# Minibinder substitutions against a DUF3276 family protein

The target was a DUF3276 family protein from a Spirochaetota bacterium.

Target sequence: MDTFRCPGYDGATKLKKGADMGQRGELYSTRIFLDDGQKTFFFNVKENRYHDYYLNIVESRKGERGFKRSSLVVFDTDIDKFLEVLNKTMDAIRRRKGSPENTLTLSGGRREYILRLPPRGKPGLQLTEKREDATGFRRESLIVPVDSFDLFSEGLSKAVSAMKNA

Starting binder sequence: GVEEMMQDFLKNIYIVLADALKYGDITPEIFEEKYEESKRKLEKIARRYLRGEITDMQLFMKMNAVLDEVIVEYLRDISKDPRRR

Co-folded model of the target and the binder:
Amino acid sequence: MDTFRCPGYDGATKLKKGADMGQRGELYSTRIFLDDGQKTFFFNVKENRYHDYYLNIVESRKGERGFKRSSLVVFDTDIDKFLEVLNKTMDAIRRRKGSPENTLTLSGGRREYILRLPPRGKPGLQLTEKREDATGFRRESLIVPVDSFDLFSEGLSKAVSAMKNA
Amino acid sequence: GVEEMMQDFLKNIYIVLADALKYGDITPEIFEEKYEESKRKLEKIARRYLRGEITDMQLFMKMNAVLDEVIVEYLRDISKDPRRR
């Protein structure tokens, strides 16, 4: 069986038990490969030193001169609201219901998430996190093509399950 | 290339540390120490890549791990901080 050539998954999910949690604070990690490895999504569940659990979704895109990174963070206290709007938006996009755009304000007003159909290109989900930080206003966006929704949702579901069982 | 990638990771590390400084979680001395430590780790990874010792994906994953160390240590849910509500 050729697991590293299977579409979507590398087959490696590492959880370390006891005092050694692999990388510091890591509870769960998985990844999906899109576009023949030109795009990779990582779904990381971690505990920070303050004992907050969070989901970190990282998009790695192969560009002409190496990889470009985009990411977002959703804390455990926000995850149910985030998933509700995410699923609604993805459903609307699958059914081609106009140009859906939904906005969430979470983390006590500190993080805004915009979930929508991208304004250009192939149909998909544009997932944007906006936050104000010490350097000013910051925005990061991930793009999930519609034909990858099933793979993305499966990876996300596994990560959320790991977060809730932690 | 690799220099642009390293600068992107350094920018993200800077932002996390700058937030921690802004909220009083670290001192300016700790900020500088952790920023320079992270820079040295990223430079070491970049040299391994340039010597052909690691792949493109390993380069990304190792540099992302340096950023993750900083995130785990200094990023927190500000909504749970009563001083910030």

All structures and effects on binding described here were predicted by computer, not measured.

## 1. Phe9Met and Arg76Gln

Binder Phe9, in helix 1, lay against target Arg69, and Arg76, in the C-terminal loop, against target Tyr50. Replacing both was computed to be unfavorable, and the starting design remained the running best. Met9 and Gln76 kept the same partners, but binder Glu73 lost its salt bridge to target Arg24, which may have contributed.

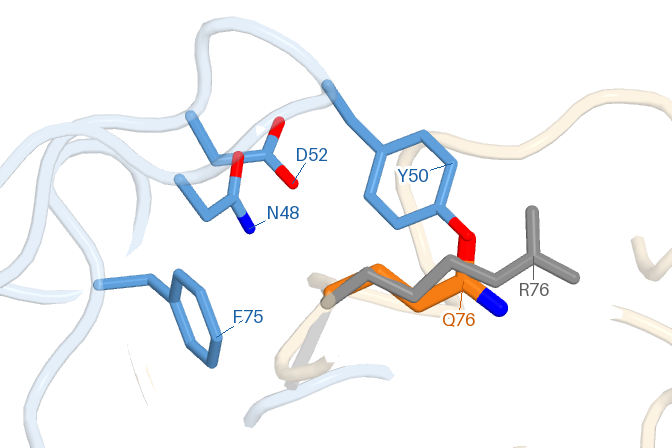
Arg76Gln with target Asn48, Tyr50, Asp52 and Phe75, showing the old side chain in gray, the new one in orange and target residues in blue. In every panel, a dashed line is a polar contact in that particular model; only those that persist from model to model count as bonds in the text.

## 2. Val72Trp and Ile78Glu

Val72, in helix 3, touched target Arg24 and made a backbone hydrogen bond to Arg49, while loop residue Ile78 only grazed target Arg110. The mutant was computed to be favorable and became the running best. Trp72 kept those interactions and also rested against target Asn48 and Arg49. Glu78 contacted target Arg110, hydrogen-bonded to Ser107 and formed salt bridges with Arg111 and Arg131. Both the broader ring and the complementary charge plausibly helped.

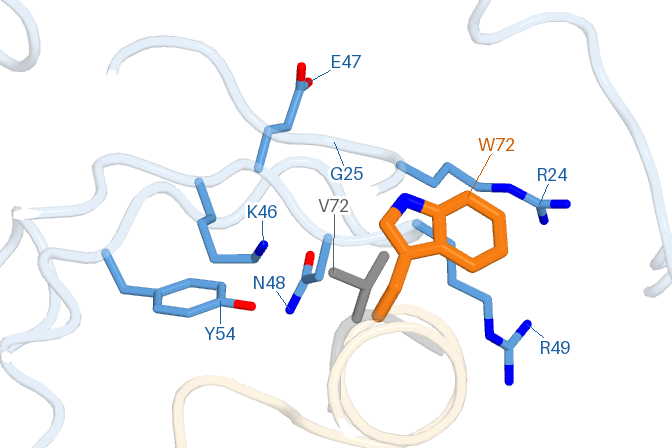
Val72Trp among target Arg24, Asn48 and Arg49.

## 3. Asp19Tyr and Glu69Lys

Asp19, in helix 1, paired with target Arg131, touched Asp133 and hydrogen-bonded to the Ala134 backbone. Glu69, in helix 3, paired with target Arg24. These substitutions were computed to be strongly unfavorable, and no reliable complex emerged. Each removed an arginine's acidic partner, and Lys69 may also have repelled target Arg24.

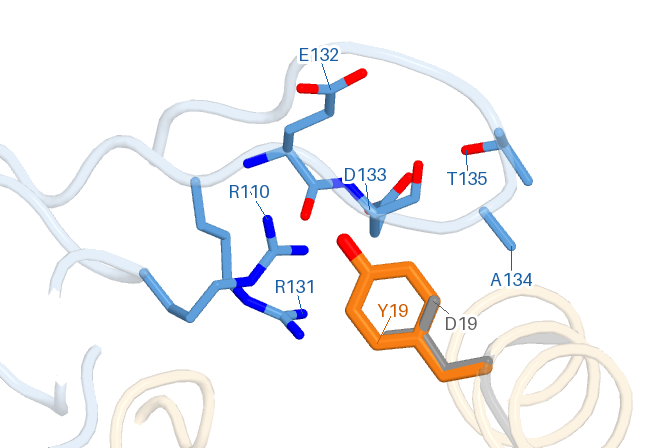
Asp19Tyr, overlaid on the earlier pose, with target Arg131, Asp133 and Ala134.

## 4. Arg76Ala and Arg85Tyr

Arg76 rested on target Tyr50, and the binder's terminal Arg85 brushed target Gly108 and Arg110. The computed effect was highly unfavorable, leaving the binding mode uncertain. Alanine probably could not cover the tyrosine ring as a long side chain does, although Tyr85 may have shared responsibility.

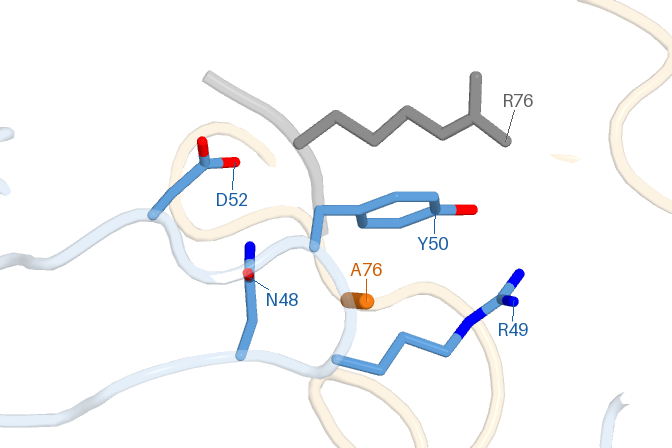
Arg76Ala, overlaid on the earlier pose, with target Arg49, Tyr50 and Asp52.

## 5. Asn12His and Lys80Val

Asn12, in helix 1, hydrogen-bonded to target Arg138, and loop residue Lys80 formed a salt bridge with target Asp52. This pair was computed to be unfavorable. His12 bonded to target Glu140 instead, and Val80 scarcely reached Asp52. Losing either the arginine contact or the charge pair could explain the decline.

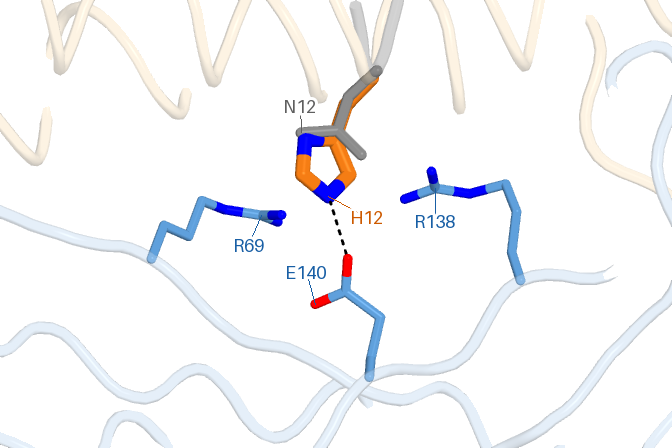
Asn12His with target Arg69, Arg138 and Glu140.

## 6. Met57Leu and Asp68Asn

In helix 3, Met57 lay loosely near target Arg31, Thr40, Phe42 and Phe67, while Asp68 touched target Gln23 and formed a salt bridge with Lys46. The mutant was computed to be markedly unfavorable and could not be placed on the target with confidence. Asparagine keeps aspartate's size without its charge, so loss of the Lys46 pairing was the likelier cause.

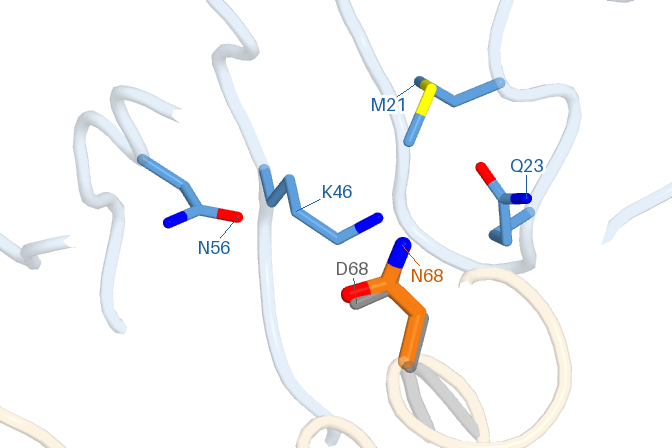
Asp68Asn, overlaid on the earlier pose, with target Gln23 and Lys46.

## 7. Asn12Glu and Arg48Glu

Asn12 still hydrogen-bonded to target Arg138, whereas Arg48, in helix 2, had no stable target contact. The substitutions were computed to be favorable, and both entered the running best. Glu12 formed a salt bridge with Arg138, despite sitting near the like charge of target Glu140. Binder Glu48 made no lasting contact, so the new charge pair probably mattered more, though an indirect effect was not excluded. Elsewhere, binder Glu78 lost its bridge to target Arg131.

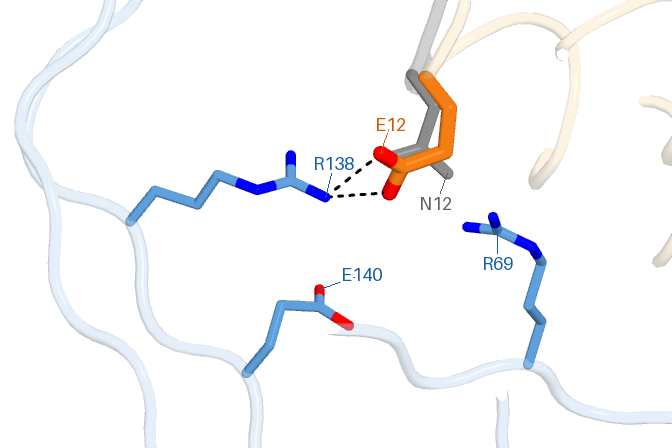
Asn12Glu with target Arg69, Arg138 and Glu140.

## 8. Met61Leu, Ile71Met and Asp77Asn

In helix 3, Met61 contacted target Phe42 and Ile71 lightly touched target Tyr54. Loop residue Asp77 lay against target Asp52 and Phe75 and hydrogen-bonded to Thr77, with its charge close to both Asp52 and Asp76. Together the changes were computed to be favorable, and all three were carried forward.

Asn77 kept the packing and the Thr77 bond without the charge, probably relieving repulsion. Met71 settled against target Tyr54, and Leu61 left target Phe42, which binder Met57 now contacted. The individual contributions were not separated.

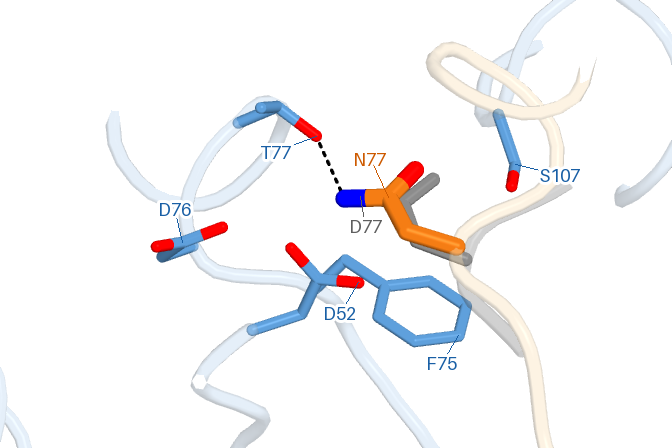
Asp77Asn with target Asp52, Phe75, Asp76 and Thr77.

## 9. Asn77Asp and Ser79Glu

Asn77 contacted target Asp52, Phe75 and Thr77, and its loop neighbor Ser79 hydrogen-bonded to the target Gly108 backbone. Making both acidic was computed to be unfavorable. Binder Asp77 again lay near target Asp76, while Glu79 lost the Gly108 bond and approached target Asp78. This acidic patch of the target appeared to resist added negative charge.

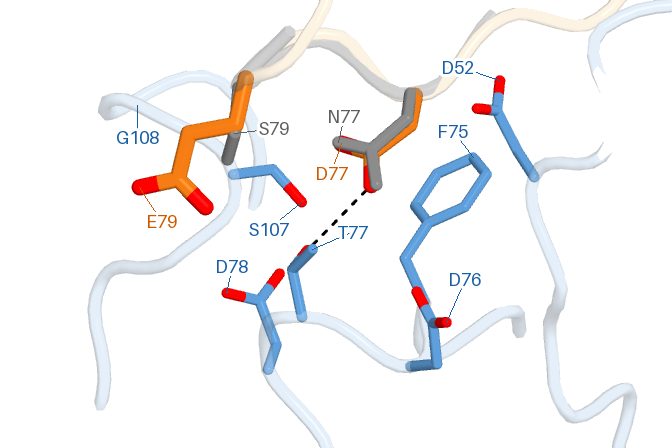
Asn77Asp and Ser79Glu with target Asp52, Asp76, Asp78 and Gly108.

## 10. Asp68Glu and Arg84Ile

Asp68 paired with target Lys46 near Glu26, and loop residue Arg84 hydrogen-bonded through its backbone to target Arg110. The mutant was computed to be essentially neutral and was not retained. Glu68 preserved the salt bridge, and Ile84 kept the backbone bond while adding contact with Arg110. Charge therefore seemed more important than length at binder position 68.

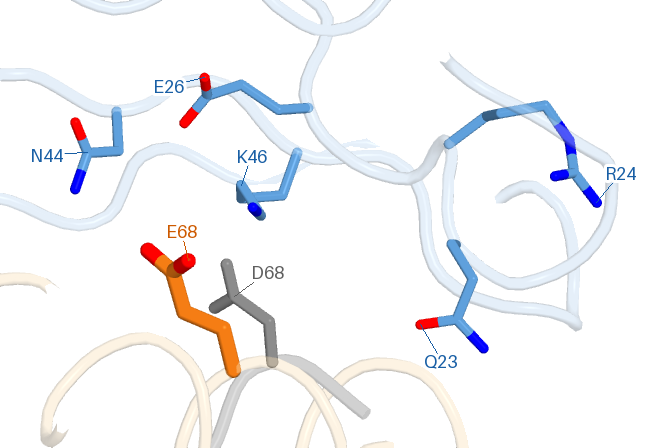
Asp68Glu with target Glu26 and Lys46.

## 11. Phe60Tyr and Met71Ala

Phe60, in helix 3, nestled among target Phe42, Val58 and Arg69, and Met71 lay against target Tyr54. The computed effect was about neutral, so the running best stood. Of those partners, Tyr60 kept only Phe42, and Ala71 hardly reached Tyr54. New contacts from binder Asn64 to target Lys46 and from binder Trp72 to target Glu47 may have compensated.

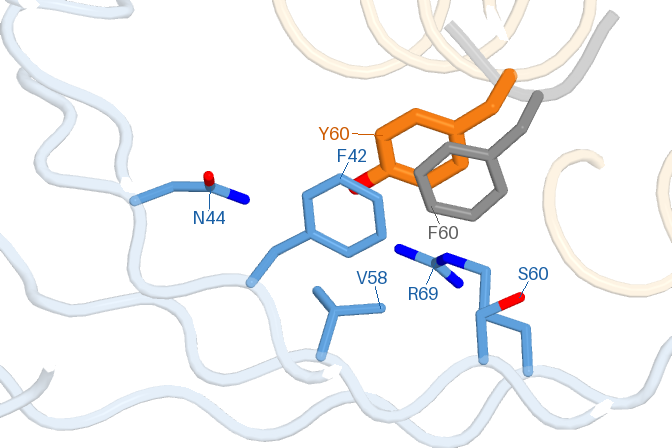
Phe60Tyr with target Phe42, Val58 and Arg69.

## 12. Glu12Trp and Asp56Leu

Glu12 formed a salt bridge with target Arg138, and Asp56, in helix 3, touched target Phe67. The two hydrophobic replacements were computed to be unfavorable. Leu56 kept the Phe67 contact, but Trp12 leaned against target Glu140 and no longer engaged Arg138. As with histidine at this position, losing the arginine was a plausible cause.

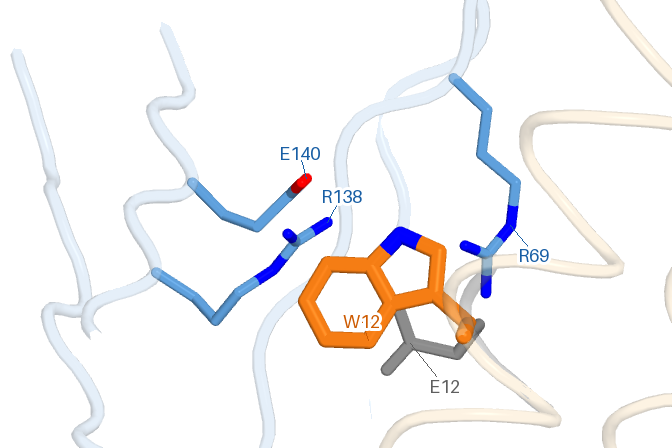
Glu12Trp with target Arg69, Arg138 and Glu140.

## 13. Glu12Arg, Phe60Gln and Arg76Ala

Glu12 paired with target Arg138, Phe60 contacted target Phe42, Val58 and Arg69, and Arg76 both rested on and hydrogen-bonded to target Tyr50. This combination was computed to be strongly unfavorable, with no dependable bound arrangement. Any of the three could have contributed, by setting a positive charge beside Arg138, making a hydrophobic contact polar or uncovering Tyr50.

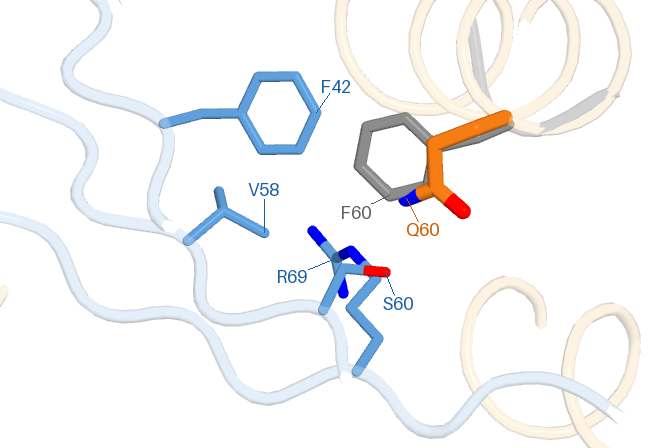
Phe60Gln, overlaid on the earlier pose, with target Phe42, Val58 and Arg69.

## 14. Phe9Val, Phe60Tyr and Asn77Leu

Phe9 and Phe60 both touched target Arg69, and Asn77 hydrogen-bonded to target Thr77. The mutant was computed to be highly unfavorable. Val9 only skimmed Arg69, Tyr60 kept just Phe42, and Leu77 contacted target Asp52, Phe75 and Ser107 but lost the hydrogen bond. Binder Glu12 also lost its bridge to target Arg138. Because Tyr60 had been tolerated in mutant 11, Val9, Leu77 or the combined retreat from Arg69 seemed more likely to be responsible.

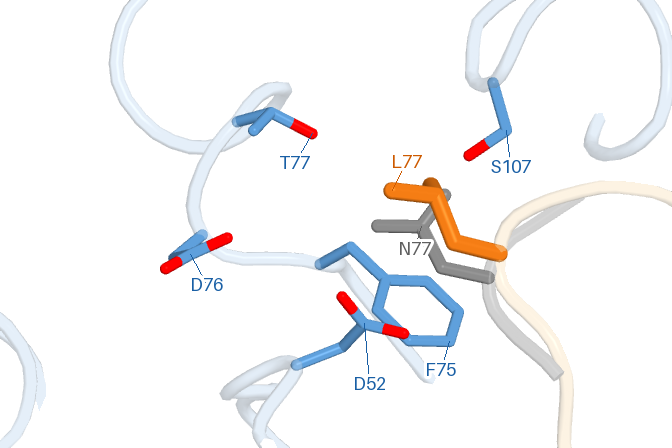
Asn77Leu with target Asp52, Phe75, Thr77 and Ser107.

## 15. Tyr23Met, Ala65Lys and Asp68Asn

Tyr23, in helix 1, made marginal contact with target Arg110, as did Ala65, in helix 3, with target Met21, Gly22 and Gln23. Asp68 paired with target Lys46. The changes were computed to be sharply unfavorable, and the complex could not be modelled reliably. As in mutant 6, removing the charge at position 68 was a likely factor, though Lys65 might also have crowded the target loop.

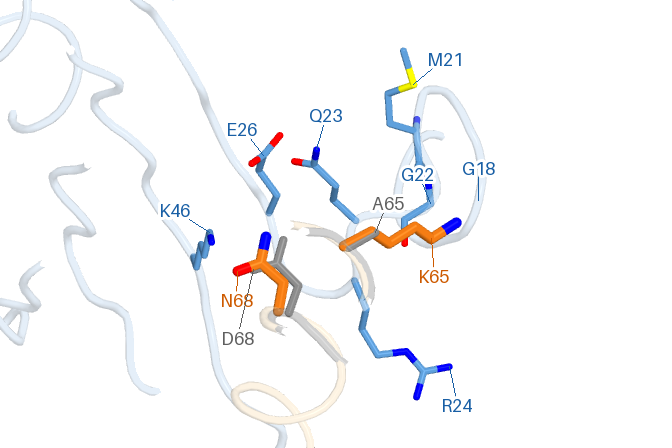
Asp68Asn and Ala65Lys, overlaid on the earlier pose, with target Met21, Gly22, Gln23 and Lys46.

## What the predictions favor

Mutant 8 was the overall best, carrying Asn12Glu, Arg48Glu, Met61Leu, Ile71Met, Val72Trp, Asp77Asn and Ile78Glu. It was computed to be far more favorable than the starting design, with a confidently predicted interface.

Final binder sequence: GVEEMMQDFLKEIYIVLADALKYGDITPEIFEEKYEESKRKLEKIAREYLRGEITDMQLFLKMNAVLDEVMWEYLRNESKDPRRR

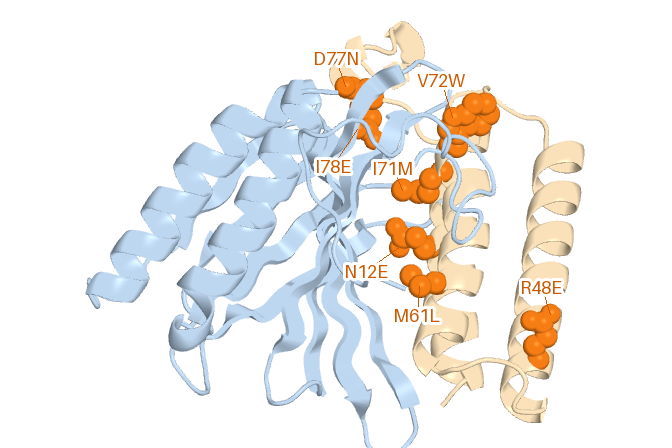
The final complex, with the target in pale blue, the binder in pale orange and side chains that differ from the start as orange spheres.

Every mutant combined substitutions, so preferences at single positions remained inferences. The predictions favored acidic residues at binder positions 12, 19, 68 and 78, facing target Arg138, Arg131, Lys46 and Arg111, respectively. Beside the target's acidic patch of Asp52, Asp76 and Asp78, they favored neutral hydrogen-bonding residues at binder positions 77 and 79 and lysine at 80.

Large side chains were preferred at binder Phe9 against target Arg69, Trp72 against target Arg24, Asn48 and Arg49, and Arg76 against target Tyr50. An aromatic ring suited binder position 60, beside target Phe42, while positions 71 and 84 appeared more permissive. The changes to avoid were removing or reversing the paired acidic charges, adding acid beside the target's aspartates, shrinking binder residue 9 or 76, and giving up the hydrogen bond to target Thr77.